# Mutating a minibinder against a bacterial YlxR domain-containing protein

Target, the YlxR domain-containing protein: MGAEQRQIPARTCVLCRNRRQKDVLFRIVRTPEGDIVFDKTGKLNGRGAYVCRDDGCWDDDVYRGKLQAALKIEIDDSTFKLLYRSINSVIDE

Starting minibinder: FLEALRKLLAQGFKDSEEAYREIYEALAKLRKNGRARKYYIYFEYYVSPDASVSAFKAFLRMIIEDEQ

This is the structural model for those sequences.
Amino acid sequence: MGAEQRQIPARTCVLCRNRRQKDVLFRIVRTPEGDIVFDKTGKLNGRGAYVCRDDGCWDDDVYRGKLQAALKIEIDDSTFKLLYRSINSVIDE
Amino acid sequence: FLEALRKLLAQGFKDSEEAYREIYEALAKLRKNGRARKYYIYFEYYVSPDASVSAFKAFLRMIIEDEQ
């Protein structure tokens, strides 16, 4: 269905299963082109999953497997690391 | 594709405009390469043209370290 825009609905991080408001979660999207990106604006088309940026969530192959299942696409290690970096904005100085 | 990026890192950049342009051009040539495409997408979406030369060099090092 279409996105809700008035409210800040709660979502569950697919990695750690904590329920948080959407504004503290990060949407990871599998675009129709097959790219896996952090959806900074929330407006990219595609299958999405919400994640938090707790270091414990991103430091484990189990969590990569959970993201793969949520997006229904294989995610290699370098892609998983790049997603974490994009959420932390290490390069976006 | 790593060899091209290593050459860019070794050459260095005079300013951030040059760094942005050179990295973008190199990644754009690789946008259909299955292993490199994610870095083109990342660069286009998240890397600010106003980032420092140090940040651009860190970006190149990240790619090389993650893919070697």

Nothing here was measured in a laboratory: all structures and all effects on binding are computed predictions.

## 1. Tyr39Glu/Tyr45Arg/Val47Phe

True or false: Tyr39Glu/Tyr45Arg/Val47Phe is predicted to bind less tightly than the working design, initially the starting sequence.

Prediction: True, it binds less tightly, and the working design stays.

In the binder's third helix, Tyr39 rests against target Leu82 and Tyr45 against target Val37, while Val47, in a loop, grazes target Ile91. The mutant cannot be placed reliably on the target. Charges facing hydrophobic side chains are a plausible cause, though the mutations cannot be separated.

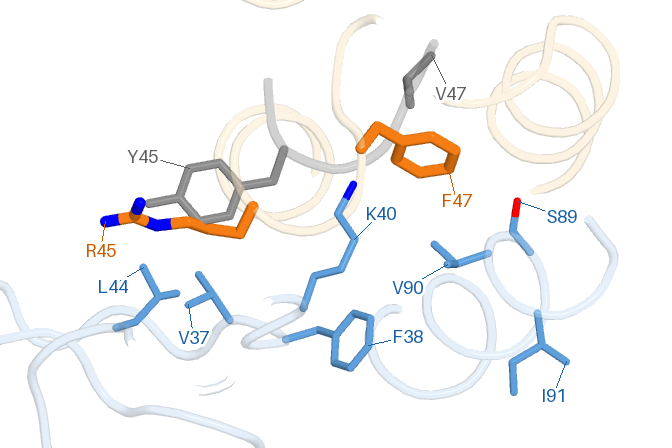
Tyr45Arg and Val47Phe near target Val37, Leu44 and Ile91, with old side chains gray, new ones orange and target residues blue. The close-ups each come from a single predicted structure, whose polar contacts are dashed; some don't hold up in repeat predictions, and the text doesn't count them.

## 2. Tyr45Leu/Ser52Asn

Where does Tyr45Leu/Ser52Asn stand relative to the working design in predicted binding?

Prediction: About level with it, so the mutations are not kept.

Binder Leu45 leans on target Val37 as the tyrosine did, suggesting that this contact needs no aromatic ring. In a binder loop, Asn52 gives up the serine's marginal contact with target Glu93.

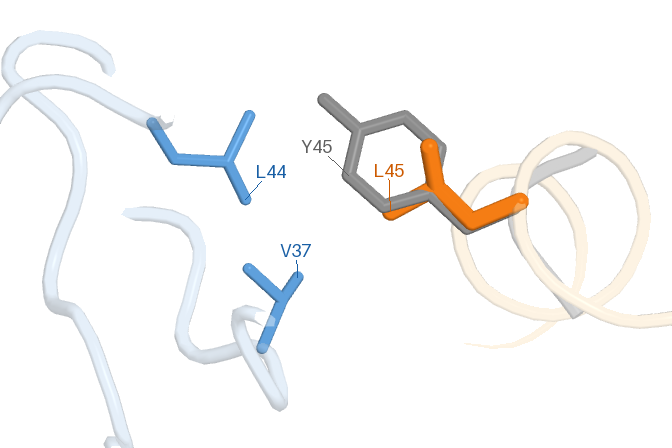
Tyr45Leu beside target Val37 and Leu44.

## 3. Lys38Met/Tyr39Glu/Ala58Tyr

Is the effect of Lys38Met/Tyr39Glu/Ala58Tyr on predicted affinity positive, negative or null?

Prediction: Negative, and the mutant is set aside.

Binder Lys38, in helix 3, forms a salt bridge with target Asp76, hydrogen-bonds to target Ser78 and lies along target Thr79 and Leu82. Methionine cannot make those polar interactions, and Glu39 again replaces a ring that touches target Leu82. Binder Ala58 has no stable contact to lose. The mutant's binding mode is uncertain.

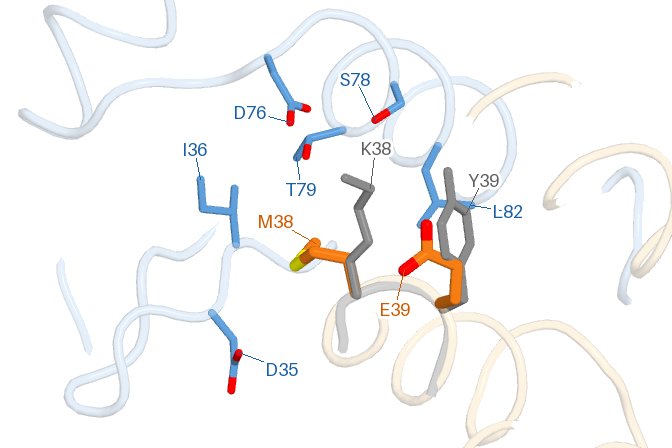
Lys38Met and Tyr39Glu, overlaid on the earlier pose, near target Asp76, Ser78 and Leu82.

## 4. Arg35Asp/Ile41Asn/Asp66Tyr

Is Arg35Asp/Ile41Asn/Asp66Tyr predicted to be a stronger binder than the working design, or a weaker one?

Prediction: A weaker one, which is not kept.

Binder Ile41 sits against Asp35 on a target strand, and binder Asp66, in helix 4, pairs with target Arg85. The binder's loop residue Arg35 has no lasting contact. No dependable complex emerges for the mutant, perhaps because it gives up both nonpolar bulk and a salt bridge.

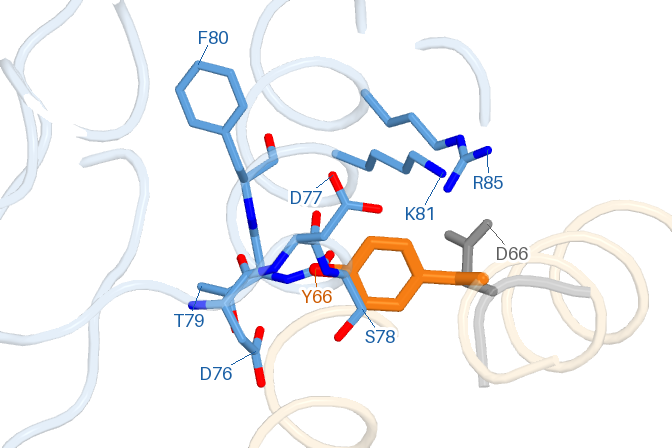
Asp66Tyr, overlaid on the earlier pose, near target Ser78, Lys81 and Arg85.

## 5. Ser52Ala/Phe59Met/Asp66Val

True or false: Ser52Ala/Phe59Met/Asp66Val is predicted to bind less tightly than the working design.

Prediction: True, so the starting sequence remains in place.

The binder loses the Phe59 ring, which meets target Ile91 from helix 4, and the Asp66 charge that pairs with target Arg85. Binder Ser52 only brushes target Glu93. With the mutant's position unresolved, it is unclear what the replacements do.

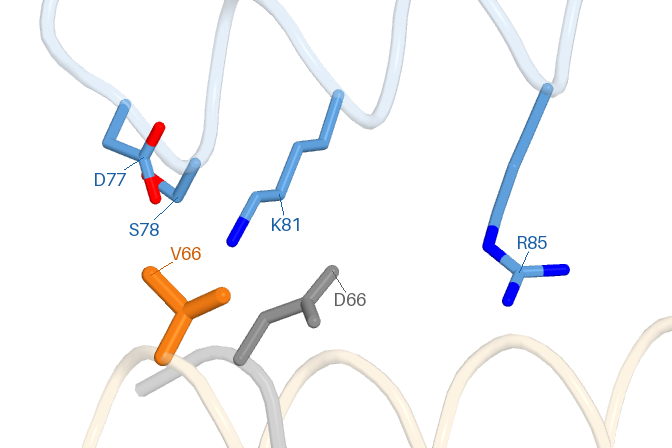
Asp66Val near target Ser78, Lys81 and Arg85.

## 6. Tyr42Ala/Tyr46Asn/Asp66Ile

Where does Tyr42Ala/Tyr46Asn/Asp66Ile stand relative to the working design in predicted binding?

Prediction: Far ahead, and it becomes the working design.

Two large side chains in helix 3 shrink, and the binder shifts on the target. Binder Ala42 keeps the tyrosine's contact with target Leu82 but not with Ser86 or Ile91. Binder Asn46 still touches target Phe38 and hydrogen-bonds to its backbone, while releasing target Lys40 and Ser86.

Binder Ile66 nestles against Ser78, Lys81 and Leu82 on the target helix, and binder Glu65 takes over the salt bridge to target Arg85. Binder Ile41 also reaches target Val37, whereas binder Glu67 loses its hydrogen bond to target Ser78. The smaller residues may let the helices settle so that isoleucine adds nonpolar contact, but credit belongs to the combination.

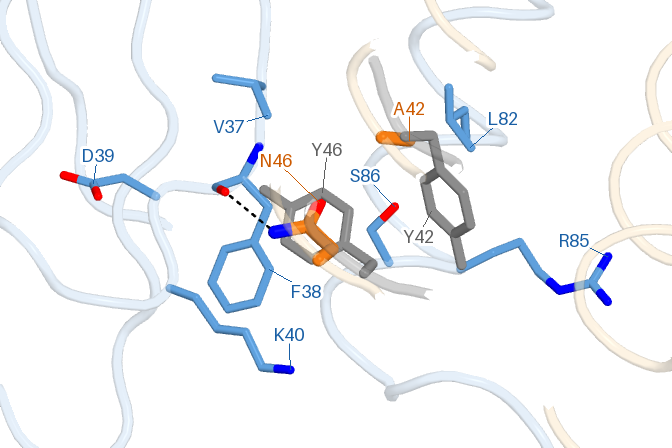
Tyr46Asn and Tyr42Ala near target Phe38, Lys40, Leu82 and Ser86.

## 7. Ala55Lys/Ala58Arg

Is the effect of Ala55Lys/Ala58Arg on predicted affinity positive, negative or null?

Prediction: Positive, and both mutations are carried forward.

Neither alanine, both in binder helix 4, holds a contact with the target. Arg58 forms no steady one here either, and Lys55 comes close to target Lys40, a charge of the same sign. These contacts do not explain the gain.

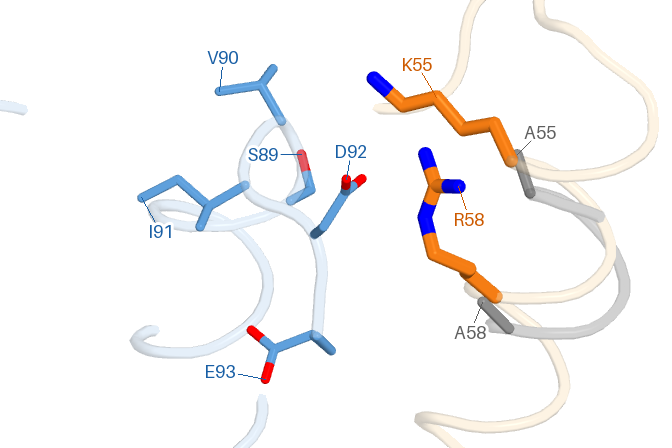
Ala55Lys and Ala58Arg with the target stretch from Ser89 to Glu93.

## 8. Ile41Leu/Met62Leu

Is Ile41Leu/Met62Leu predicted to be a stronger binder than the working design, or a weaker one?

Prediction: A weaker one, so neither mutation stays.

Binder Leu41 preserves the contacts with target Asp35 and Val37. In helix 4, binder Met62 spans target Leu82 and Arg85, but Leu62 touches only the arginine. Methionine's longer, flexible chain may be what reaches target Leu82, although the change at 41 could also contribute.

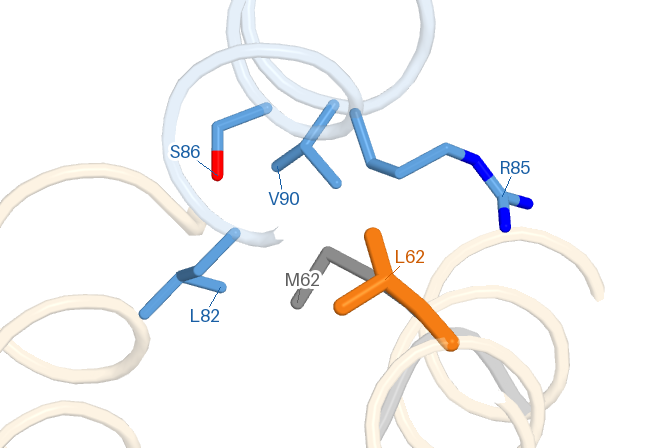
Met62Leu near target Leu82 and Arg85.

## 9. Lys38Ser/Tyr39Met/Ile66Gly

True or false: Lys38Ser/Tyr39Met/Ile66Gly is predicted to bind less tightly than the working design.

Prediction: True, by a wide margin, and it is dropped.

Binder Lys38, Tyr39 and Ile66 all touch target Leu82, and Lys38 also hydrogen-bonds to target Ser78. The mutant finds no convincing placement. Smaller side chains probably leave that leucine poorly covered, and glycine may also loosen helix 4.

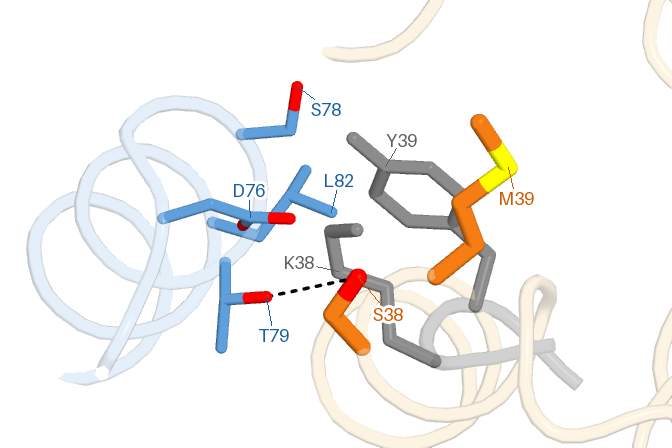
Lys38Ser and Tyr39Met near target Ser78, Thr79 and Leu82.

## 10. Asn46Pro/Ile66Tyr

Where does Asn46Pro/Ile66Tyr stand relative to the working design in predicted binding?

Prediction: Far behind, so the working design is unchanged.

Proline lacks the amide group with which binder Asn46 can bond to the backbone of target Phe38, and it tends to disrupt helices. Tyrosine may be too bulky for the spot binder Ile66 fills beside target Ser78, Lys81 and Leu82. Either could explain why no reliable complex is modelled.

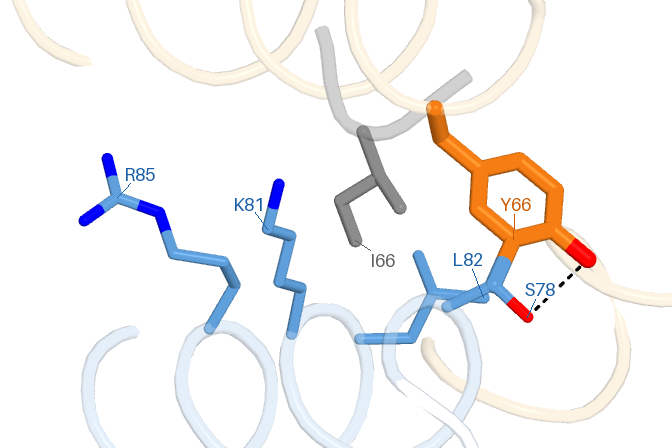
Ile66Tyr near target Ser78, Lys81, Leu82 and Arg85.

## 11. Ala10Ser/Met62Ile

Is the effect of Ala10Ser/Met62Ile on predicted affinity positive, negative or null?

Prediction: Strongly negative, and the mutant is discarded.

Binder Ala10, in helix 1, has no regular contact with the target, so suspicion falls on position 62. Isoleucine branches near the backbone and may not follow methionine's path across target Leu82 and Arg85. The mutant's placement is uncertain, and an effect of Ser10 on the fold remains possible.

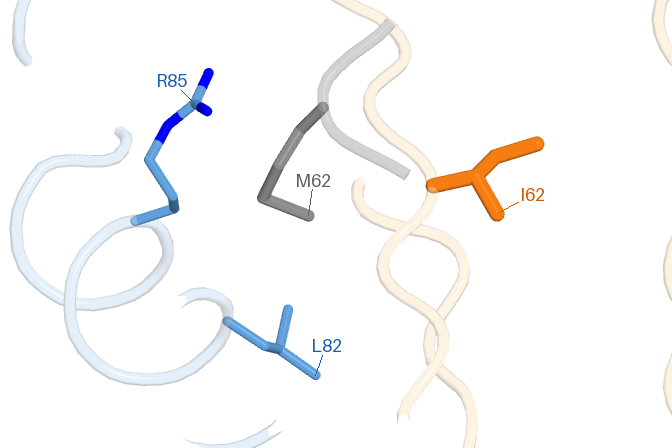
Met62Ile, overlaid on the earlier pose, beside target Leu82 and Arg85.

## 12. Gln11Glu/Ile66Leu

Is Gln11Glu/Ile66Leu predicted to be a stronger binder than the working design, or a weaker one?

Prediction: A weaker one, and it is not adopted.

Binder position 11, in helix 1, makes no steady contact before or after. Binder Leu66 still meets target Lys81 and Leu82 but loses Ser78. Since leucine and isoleucine are isomers, this hints that shape matters at 66, beyond being hydrophobic.

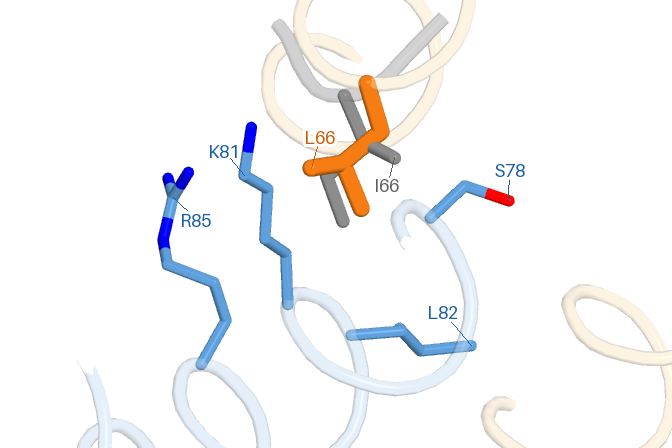
Ile66Leu near target Ser78, Lys81 and Leu82.

## 13. Tyr45Ile/Met62Trp

True or false: Tyr45Ile/Met62Trp is predicted to bind less tightly than the working design.

Prediction: True, much less tightly, so the working design stands.

Binder Tyr45 now covers target Val37 and Leu44, whereas Ile45 retains only Leu44. Binder Trp62 lies against target Arg85, Ser86 and Ser89, leaving Leu82. Binder Arg37 gains close contact with target Asp35, and binder Lys38 a hydrogen bond to target Thr79, but these apparently cannot replace the lost hydrophobic contacts.

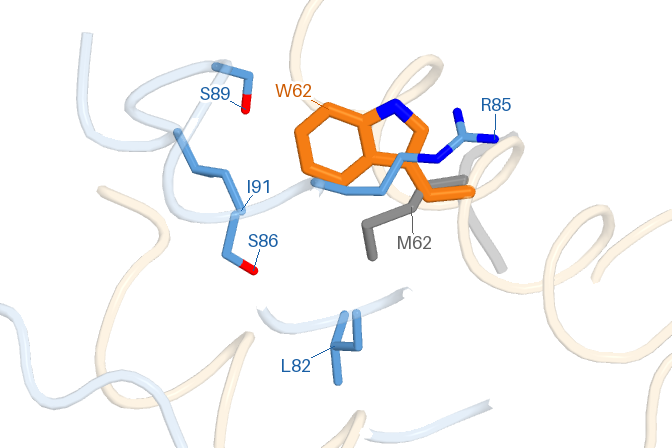
Met62Trp near target Leu82, Arg85, Ser86 and Ser89.

## 14. Tyr39His/Lys55Glu

Where does Tyr39His/Lys55Glu stand relative to the working design in predicted binding?

Prediction: Well behind, and both mutations are left out.

Glutamate at binder position 55 would remove the like-charge pairing with target Lys40, yet the mutant has no trustworthy binding mode. Histidine, smaller and more polar than binder Tyr39, may cover target Leu82 poorly. The charge reversal could also be at fault.

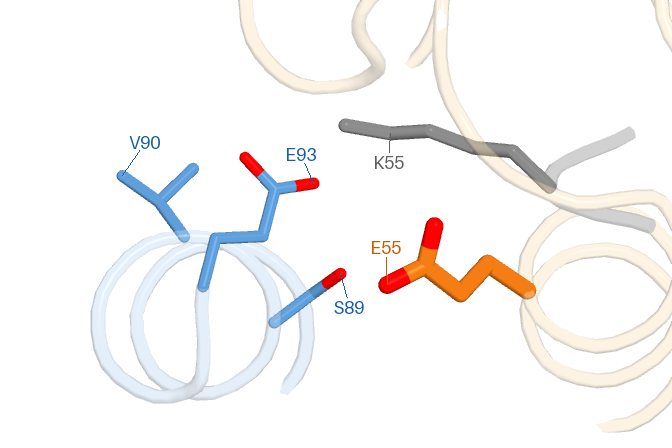
Lys55Glu near target Ser89, Val90 and Glu93.

## 15. Phe1Met/Ala36Leu

Is the effect of Phe1Met/Ala36Leu on predicted affinity positive, negative or null?

Prediction: Positive, and this mutant becomes the working design.

Position 1 is at the binder's tip and position 36 is in helix 3. Neither engages the target steadily with its old or new side chain, so the contacts offer no explanation. An indirect effect on the binder's fold is conceivable.

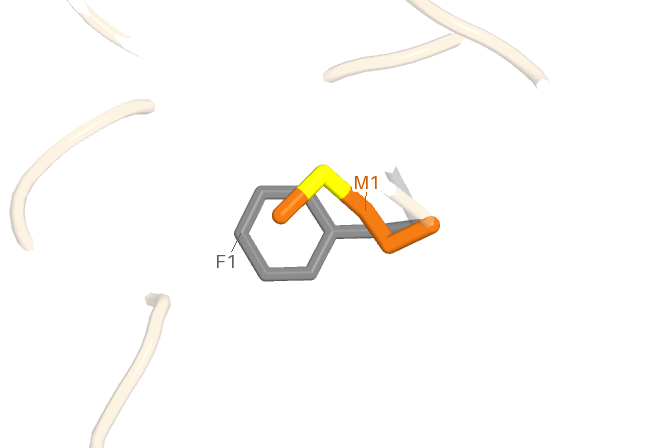
Phe1Met, with no target residue close enough to be drawn.

## 16. Tyr39Ala/Ile41Val

Is Tyr39Ala/Ile41Val predicted to be a stronger binder than the working design, or a weaker one?

Prediction: A much weaker one, which is passed over.

Both mutations trim helix 3, where binder Tyr39 meets target Leu82 and binder Ile41 meets target Asp35 and Val37. The mutant cannot be positioned with confidence, plausibly because too little side chain remains to bridge the target's helix and strand.

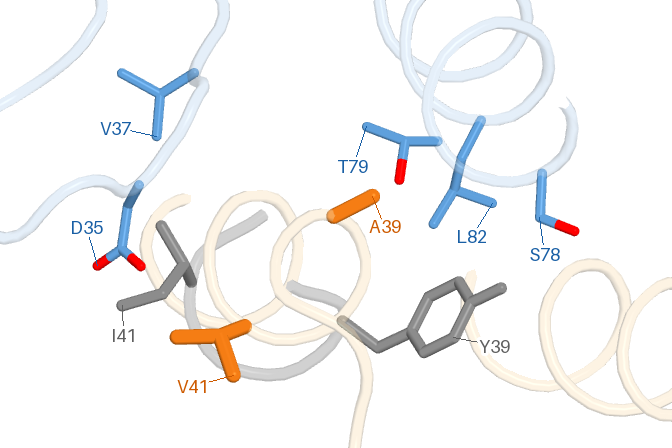
Ile41Val and Tyr39Ala near target Asp35, Val37 and Leu82.

## 17. Lys38Asn/Ile41Thr

True or false: Lys38Asn/Ile41Thr is predicted to bind less tightly than the working design.

Prediction: True, and the mutations are not retained.

Binder Asn38 hydrogen-bonds to target Thr79 and the backbone of target Ile36, but abandons lysine's contacts with Ser78 and Leu82. Binder Thr41 keeps target Asp35 and Val37, adding a hydrogen bond to the aspartate. Binder Arg35 now bonds with target Asp76 and Ser78, and binder Arg37 with the backbone of target Glu33. Such polar bonds compete with water and may not repay the lost nonpolar surface.

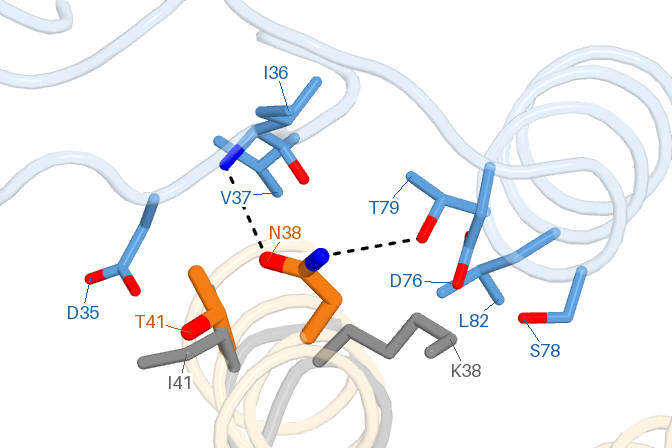
Lys38Asn and Ile41Thr near target Asp35, Ile36, Thr79 and Leu82.

## 18. Arg37Gln/Glu65Asp/Glu67Arg

Where does Arg37Gln/Glu65Asp/Glu67Arg stand relative to the working design in predicted binding?

Prediction: Far behind, leaving the working design as it is.

Binder Arg37 forms a salt bridge with target Asp35, and binder Glu65 with target Arg85, while binder Glu67 just skims target Ser78. Glutamine removes a charge, aspartate shortens the reach of another, and Arg67 adds positive charge near a basic target helix. Any of these might account for the mutant's ill-defined placement.

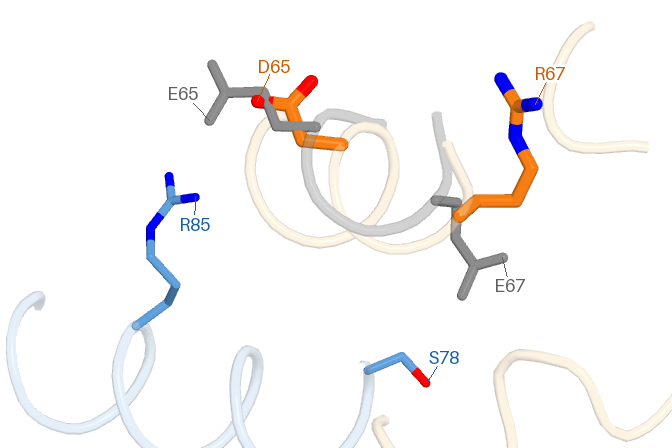
Glu65Asp and Glu67Arg, overlaid on the earlier pose, near target Ser78 and Arg85.

## 19. Arg58Ala/Glu65Leu

Is the effect of Arg58Ala/Glu65Leu on predicted affinity positive, negative or null?

Prediction: Strongly negative, so the mutant is not kept.

In the working design, binder Arg58 now rests against target Glu93, and binder Glu65 pairs with target Arg85. Neither replacement holds a contact, and the binder moves. Losing these charged partners probably unsettles helix 4, though their shares cannot be separated.

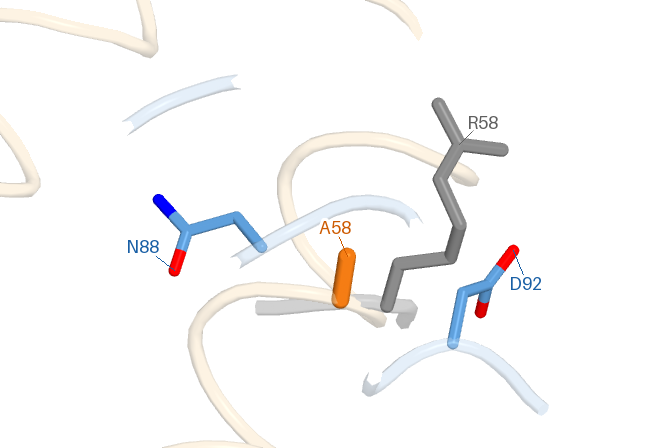
Arg58Ala, with the old binder overlaid on the new pose, near target Asn88 and Asp92.

## The final design

The best design overall is mutant 15, carrying Phe1Met/Ala36Leu/Tyr42Ala/Tyr46Asn/Ala55Lys/Ala58Arg/Asp66Ile. It is predicted to bind far better than the starting design, with a confidently modelled interface.

Final sequence: MLEALRKLLAQGFKDSEEAYREIYEALAKLRKNGRLRKYYIAFEYNVSPDASVSKFKRFLRMIIEIEQ

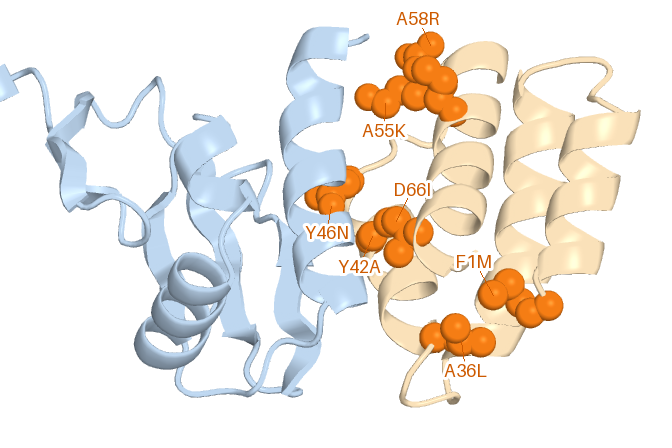
The final complex, with the target pale blue, the binder pale orange and side chains that differ from the start as orange spheres.

## What this target wants from a binder

The predictions favor surrounding target Leu82 with binder helices 3 and 4: long Lys38, aromatic Tyr39, small Ala42, flexible Met62 and branched Ile66. Every mutant altering 38, 39 or 62 falls behind, although each also carries other changes.

Along the target's strand, they favor hydrophobic Ile41 and Tyr45 against Val37, with leucine tolerated at 45 in the starting design. A compact Asn46 supplies the hydrogen bond to the backbone of target Phe38. At the edges, they favor binder Arg37 opposite target Asp35 and binder Glu65 opposite target Arg85. Binder Lys55/Arg58 and Met1/Leu36 help as pairs, for reasons that remain unclear.

The predictions argue against proline or glycine in the contact helices, tyrosine at 66, tryptophan at 62 and weakening the salt bridges at 37 and 65. Above all, they disfavor uncovering target Leu82, even in exchange for new hydrogen bonds.